User: What surface of this VOC domain-containing protein does the nanobody cover?

Target: MEQSIQAWLNVKSSRKALEFYKQAFSAIETYCLDMGDDGVVAKLSVVGAEFWIGEESPDHKNFSPESLGGATTRMVLITDSPEKLFDRALKAGASQIFPVSTAHGWKLGRVVDPFGHHWEIGHPVEN

Starting nanobody: EVQLVESGGGVVQPGGSLRLSCVASRIDYRLDLVAWYRQTPGNQRDWLATINNLDWINYADSVKGRFTVSRDNAKNTVYLQMNSLRPEDTALYYCRDLAEQYWGQGTLVTVSS

In silico complex, binder last:
Amino acid sequence: MEQSIQAWLNVKSSRKALEFYKQAFSAIETYCLDMGDDGVVAKLSVVGAEFWIGEESPDHKNFSPESLGGATTRMVLITDSPEKLFDRALKAGASQIFPVSTAHGWKLGRVVDPFGHHWEIGHPVEN
Amino acid sequence: EVQLVESGGGVVQPGGSLRLSCVASRIDYRLDLVAWYRQTPGNQRDWLATINNLDWINYADSVKGRFTVSRDNAKNTVYLQMNSLRPEDTALYYCRDLAEQYWGQGTLVTVSS
């Protein structure tokens, strides 16, 4: 068993979020538990990098960005094709924060998804 | 910096309607991901609805069927249409751009006889 750290993204609408991440990032669903009226609990893989999604549960202090009015973290998606993935995310319903550009040792852009989670998409520039 | 400005609040009788507006302080700023909230004294803000740039809309159960969110791209404005208002809808109403993280001053809605 290898050690890893995996994010869990809380959302208001986990079924819609599942479909969004499949469309936006070509995420592969590697686990899904149908919770009925409480949405889904799912694990997604983006070219081997894994994260979880689930319906928020405020009673357990698991809040969505929609409930809080913002997010406390952001996801950094490392890819060698940031323009392609950025454009795909926009077409799937994400909103641009800033376009893909190179600055401060990174080539990256930033979007916010329809559920209020922020994604920086890019890679470090090591030349 | 961008601020969101809410307007359209007022005093209305139970069963009445109001339409709230949310505009950005800069005319060239796009309102792509907007959420509506309300707050009563002594309580946290309650989320009501979210609209994204593809007009996907999500509503809280407490307002579903009575409140409708819409966007007018020509006016760069997001609306909250509130129908069948009840005294418990009395609150300060806010819109928030989930891409930026500013709260506005809010617009007061009072529902009373």

Advisor: It covers the target's helical Glu66 and nearby loop residue Gly69, a stretch from Gly93 to Ser95, a nonpolar patch at Val112 and Pro114, and Lys12. Numbering runs sequentially along each chain, without an antibody scheme. Every structure and outcome here comes from a prediction, and none from a laboratory measurement.

User: What happens with Asn58Ala and Leu98Ser together?

Advisor: This mutant is predicted to bind far more weakly. In the starting binder, Asn58 in CDR2 grazes the target's Lys12, Ser13 and Glu66, while Leu98 in CDR3 rests on Gly69 and hydrogen-bonds through its backbone to His118. With both shortened, no reliable pose emerges, and neither edit can be blamed alone. The start remains the working design.

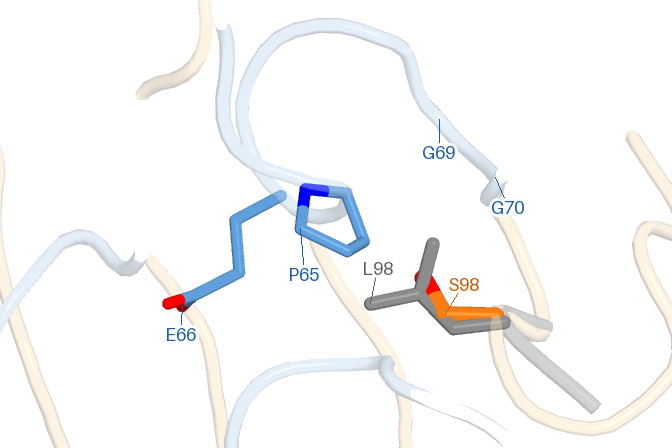
Leu98Ser overlaid on the earlier pose near target Glu66 and Gly69, with the old side chain gray, the new one orange and target residues blue. Throughout, dashed lines are the polar contacts of just the one model drawn; only those that persist from model to model count as bonds in the text.

User: And Asn53Lys, in CDR2?

Advisor: It comes out ahead in the prediction and enters the working design. Asn53 hydrogen-bonds to the backbone of the target's Ala94; lysine keeps that bond and also reaches the backbone of Leu90. A long side chain tipped with an amine plausibly suits these carbonyl oxygens. Elsewhere, binder Asp32 gains a hydrogen bond to target Ser95, and binder Trp56 settles against Lys16.

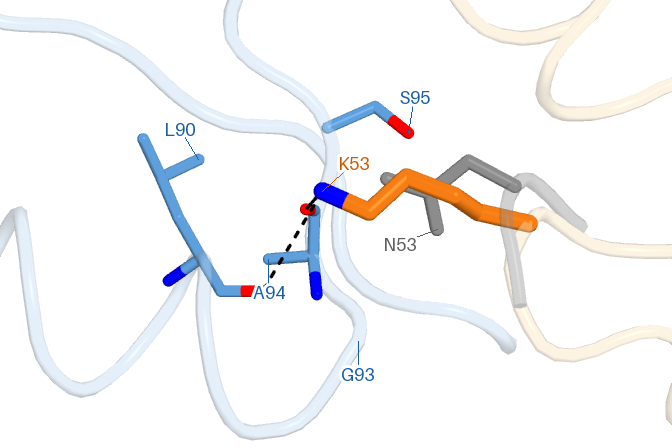
Asn53Lys beside target Leu90, Gly93, Ala94 and Ser95.

User: What does Glu100Tyr do?

Advisor: Predicted binding is essentially unchanged. The CDR3 glutamate has no lasting contact with the target, and tyrosine only brushes the target's Gly69, so the ring seems to find little to hold in this setting. The working design keeps Glu100.

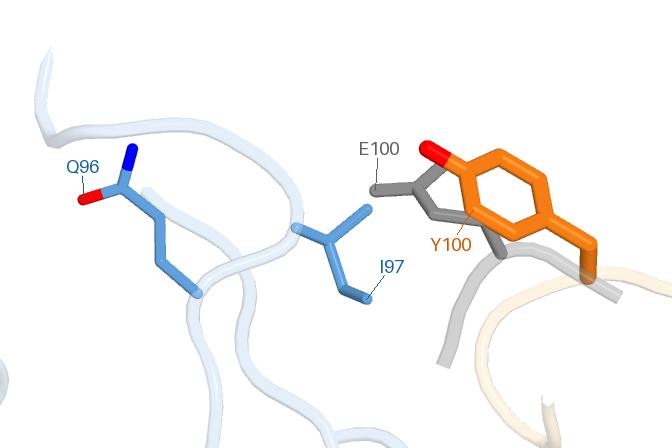
Glu100Tyr with target Gln96 and Ile97.

User: How about Asp32Asn with Leu98Asn?

Advisor: The pair is computed to be strongly unfavorable and is dropped. In CDR1, Asn32 touches and hydrogen-bonds to the target's Ser95 just as aspartate does. The binder's residue 98, however, leaves target Glu66 and Gly69 for Val112 and the backbone of Gly116, and binder Leu33 loses Pro114. That shift casts suspicion on Leu98Asn, though this mutant cannot separate the edits.

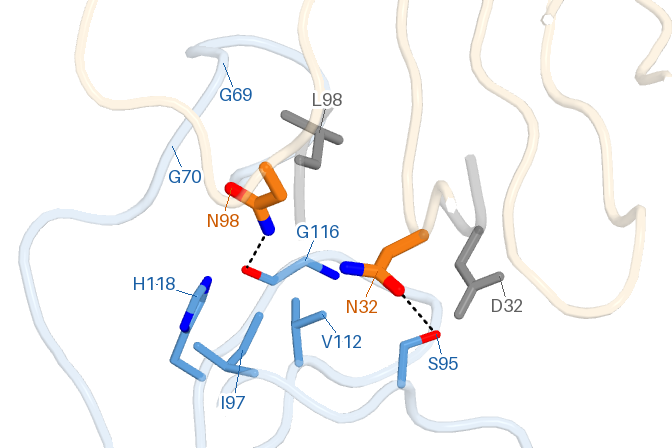
Leu98Asn and Asp32Asn amid target Gly69, Ser95, Val112 and Gly116.

User: What about Leu33Met combined with Glu100Tyr?

Advisor: Together they are predicted to boost binding, and both are carried forward. In CDR1, Leu33 lies against the target's Val112 and Pro114, whereas methionine spreads across Glu66, Pro114, Phe115 and Gly116. Tyr100 again only skims Gly69. Since tyrosine alone makes no clear difference, the flexible, unbranched methionine is the likelier cause. Binder Asn52 also gains a hydrogen bond to the backbone of target Pro114.

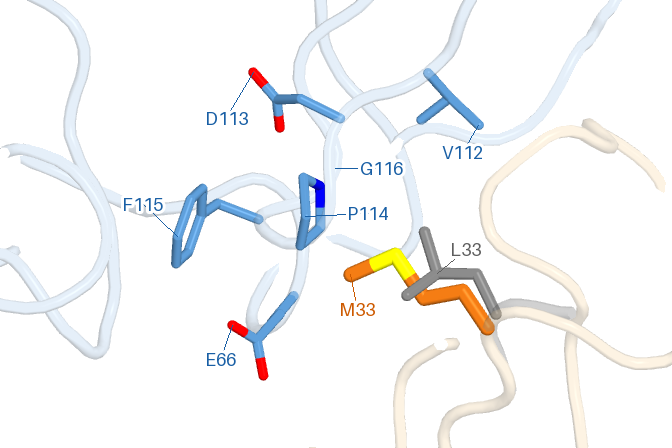
Leu33Met next to target Glu66, Pro114, Phe115 and Gly116.

User: How does Arg96Ala fare?

Advisor: Predicted binding is stronger, so the working design takes the alanine. The binder's Arg96, in CDR3, touches target Gly69 and hydrogen-bonds to its backbone; alanine makes no steady contact, and binder Tyr37 loses its own bond there too. But binder Tyr100 now bonds to the backbone of target Gln96 and leans on Ile97, while Trp56 gains Pro114. Removing the bulky arginine may let CDR3 settle into a better position.

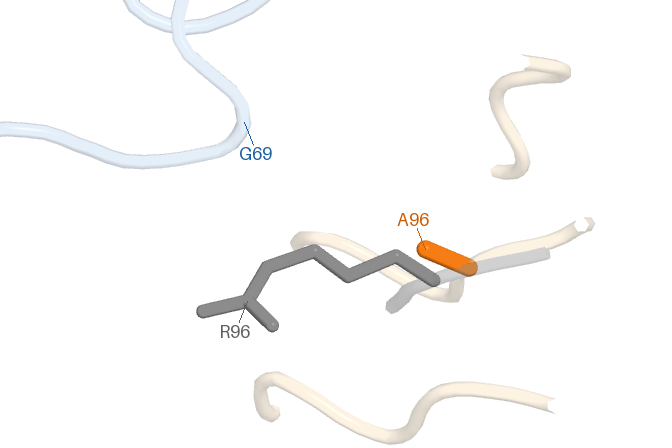
Arg96Ala near target Gly69.

User: And Leu98Asn by itself?

Advisor: The mutant falls far behind in the prediction, so leucine stays. The binder's residue 98 again trades the target's Gly69 for Val112, and binder Met33 loses Phe115 and Gly116. Glycine leaves its backbone exposed for a nonpolar side chain to lie against, and a smaller, polar one probably serves poorly there. That would also fit the earlier serine mutant.

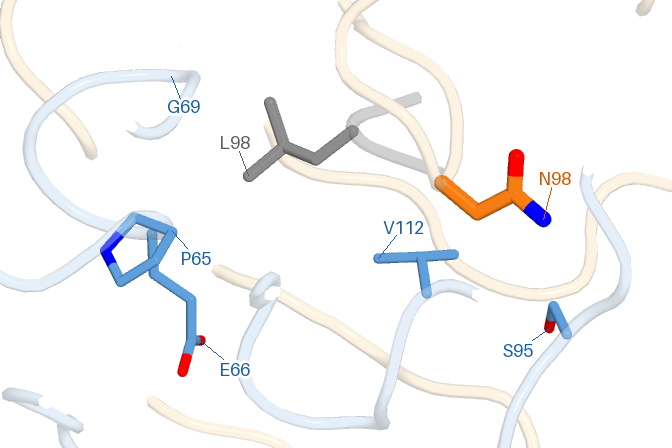
Leu98Asn among target Glu66, Gly69, Ser95 and Val112.

User: What does Asn52Leu do in CDR2?

Advisor: It is predicted to diminish binding sharply and is set aside. Asn52 hydrogen-bonds to the backbone of the target's Pro114, while the leucine mutant has no dependable pose. Leucine is similar in size but has no amide, so the missing bond is a reasonable explanation.

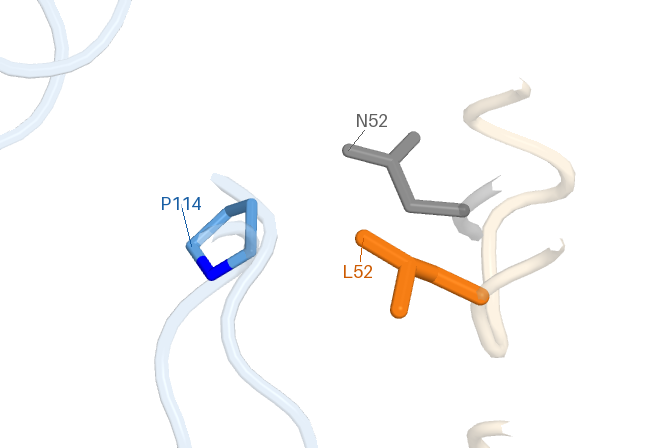
Asn52Leu beside target Pro114.

User: And Ala99Pro in CDR3?

Advisor: This edit is computed to be favorable and joins the working design. Alanine only grazes the target's Ile97, Val112 and His118, whereas proline sits against Ser95 and Val112. Its ring adds nonpolar surface where it can meet these strand residues, which may account for the gain.

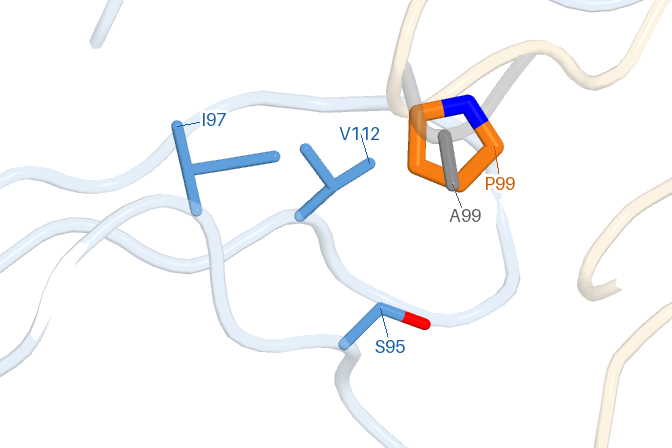
Ala99Pro with target Ser95, Ile97 and Val112.

User: What if Tyr100Glu restores the original residue?

Advisor: Predicted binding becomes much weaker, and tyrosine is retained. Glutamate loses the hydrogen bond to the backbone of target Gln96 and hardly reaches Ile97, while binder Pro99 comes off Ser95. The same pair of residues looks interchangeable in the earlier design, so the tyrosine apparently matters once the surrounding edits bring it against this strand.

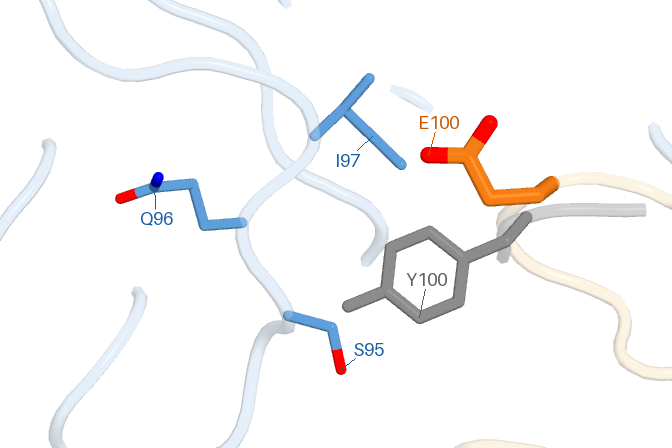
Tyr100Glu alongside target Ser95, Gln96 and Ile97.

User: How do Met33Ala and Asn58Tyr do together?

Advisor: They come out far behind in the prediction, and neither is kept. The binder's Met33 covers the target's patch around Pro114, and Asn58 by now touches Lys12 and hydrogen-bonds to Ser13 and Glu66. The mutant yields no trustworthy pose. Alanine could leave a gap and tyrosine could crowd a polar site, but their effects cannot be told apart.

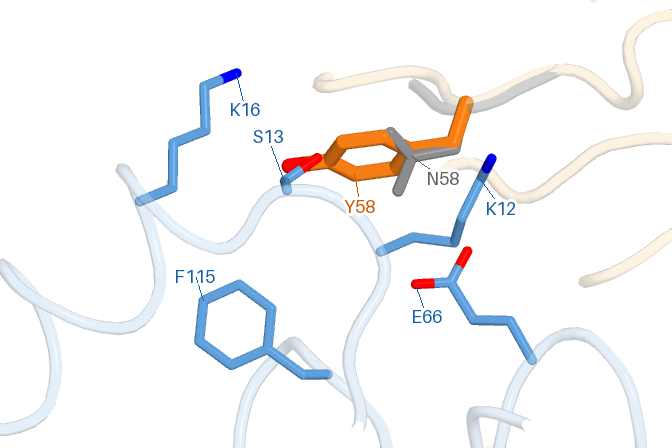
Asn58Tyr overlaid on the earlier pose near target Lys12, Ser13 and Glu66.

User: What about Pro99Val?

Advisor: The prediction is about level, and the working design keeps proline. Valine meets the same target residues, Ser95 and Val112. This suggests that the position benefits from a compact nonpolar group larger than alanine, with no special need for proline's rigidity.

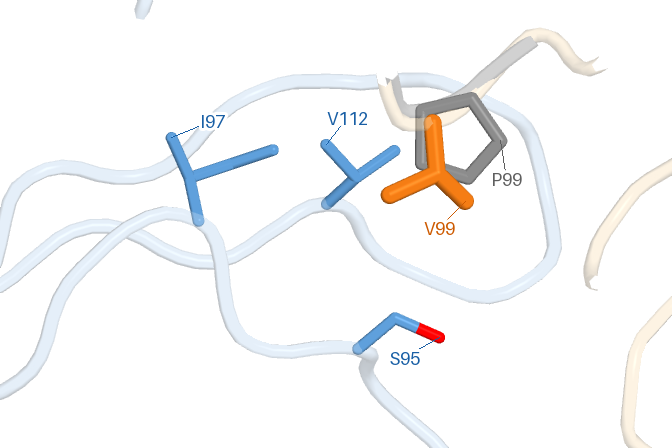
Pro99Val with target Ser95, Ile97 and Val112.

User: And Trp56Glu, in CDR2?

Advisor: That mutant is predicted to bind much more weakly, so Trp56 remains. Tryptophan lies across the target's Lys16, Pro114 and Phe115; with glutamate, no convincing pose is found. Although an acid could in principle pair with the lysine, it probably cannot replace a broad ring covering nonpolar surface.

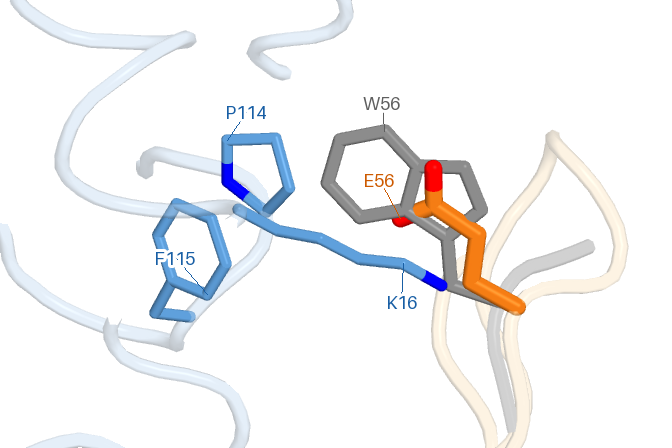
Trp56Glu overlaid on the earlier pose near target Lys16, Pro114 and Phe115.

User: What happens with Asn52Ile?

Advisor: It is computed to be highly unfavorable, and asparagine stays. As with leucine, the side chain cannot bond to the backbone of target Pro114, and the pose becomes uncertain. Differently branched nonpolar residues giving the same result points to a need for the polar amide.

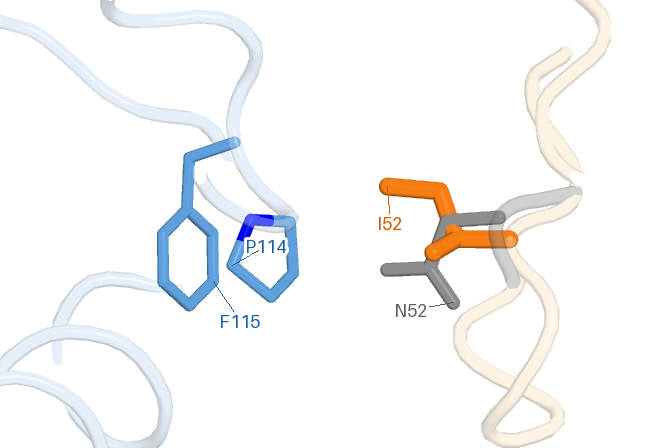
Asn52Ile overlaid on the earlier pose near target Pro114 and Phe115.

User: And Met33Leu on its own?

Advisor: It comes out behind in the prediction, so methionine is kept. Leucine loses the target's Glu66 and only skims Asp113 through Gly116, while binder Pro99 loses Ser95. New contacts from binder Lys53 to Gly93 and Ser95 evidently do not compensate. This isolates methionine's contribution, probably a matter of reach and flexibility.

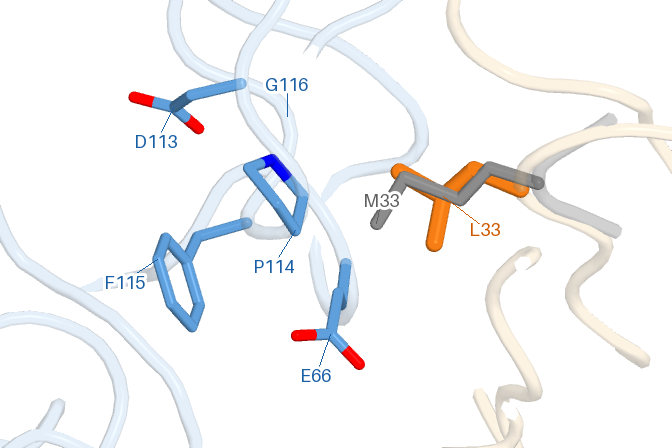
Met33Leu next to target Glu66, Asp113, Pro114, Phe115 and Gly116.

User: How about Asp32Gln with Gln101Glu?

Advisor: Predicted binding is far weaker, and the working design stands. The binder's residue 32 still hydrogen-bonds to target Ser95. In CDR3, Gln101 bonds to the backbone of target Gly69, but glutamate merely brushes Gly70. A charged carboxylate cannot donate a hydrogen bond to a carbonyl, which may explain the loss, although a cost from Asp32Gln cannot be excluded.

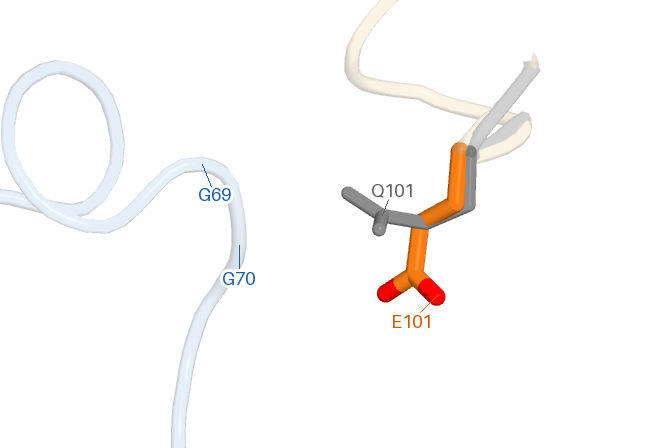
Gln101Glu near target Gly69 and Gly70.

User: Which design is best overall, and what does this target want?

Advisor: The best carries Leu33Met, Asn53Lys, Arg96Ala, Ala99Pro and Glu100Tyr. It has a confidently modelled interface and is predicted to bind far more tightly than the start.

Final nanobody: EVQLVESGGGVVQPGGSLRLSCVASRIDYRLDMVAWYRQTPGNQRDWLATINKLDWINYADSVKGRFTVSRDNAKNTVYLQMNSLRPEDTALYYCADLPYQYWGQGTLVTVSS

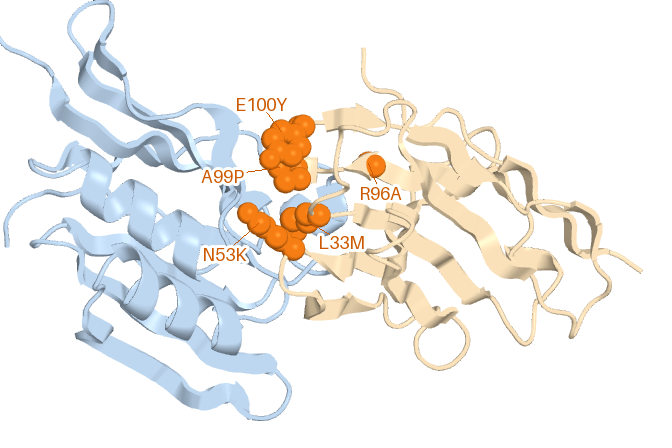
The final complex, with the target pale blue, the binder pale orange and side chains that differ from the start as orange spheres.

The predictions favor covering the target's Pro114 and Phe115 with a flexible methionine at binder position 33 and a broad aromatic at 56, with asparagine at 52 bonding to the backbone there. Along the target's Ser95 to Ile97 strand, they favor proline or valine at 99 and tyrosine at 100, supported by a small residue at 96. Lysine at 53 suits the backbone near target Ala94, and leucine at 98 suits Gly69.

The binder's Tyr37, Trp47, Thr50 and Asn58 surround target Glu66, and Asp32 and Gln101 supply further hydrogen bonds, though none of these is varied alone. The edits to avoid, by these predictions, put nonpolar residues at 52, small polar ones at 98, or glutamate at 56, at 100 once it meets the strand, and possibly at 101.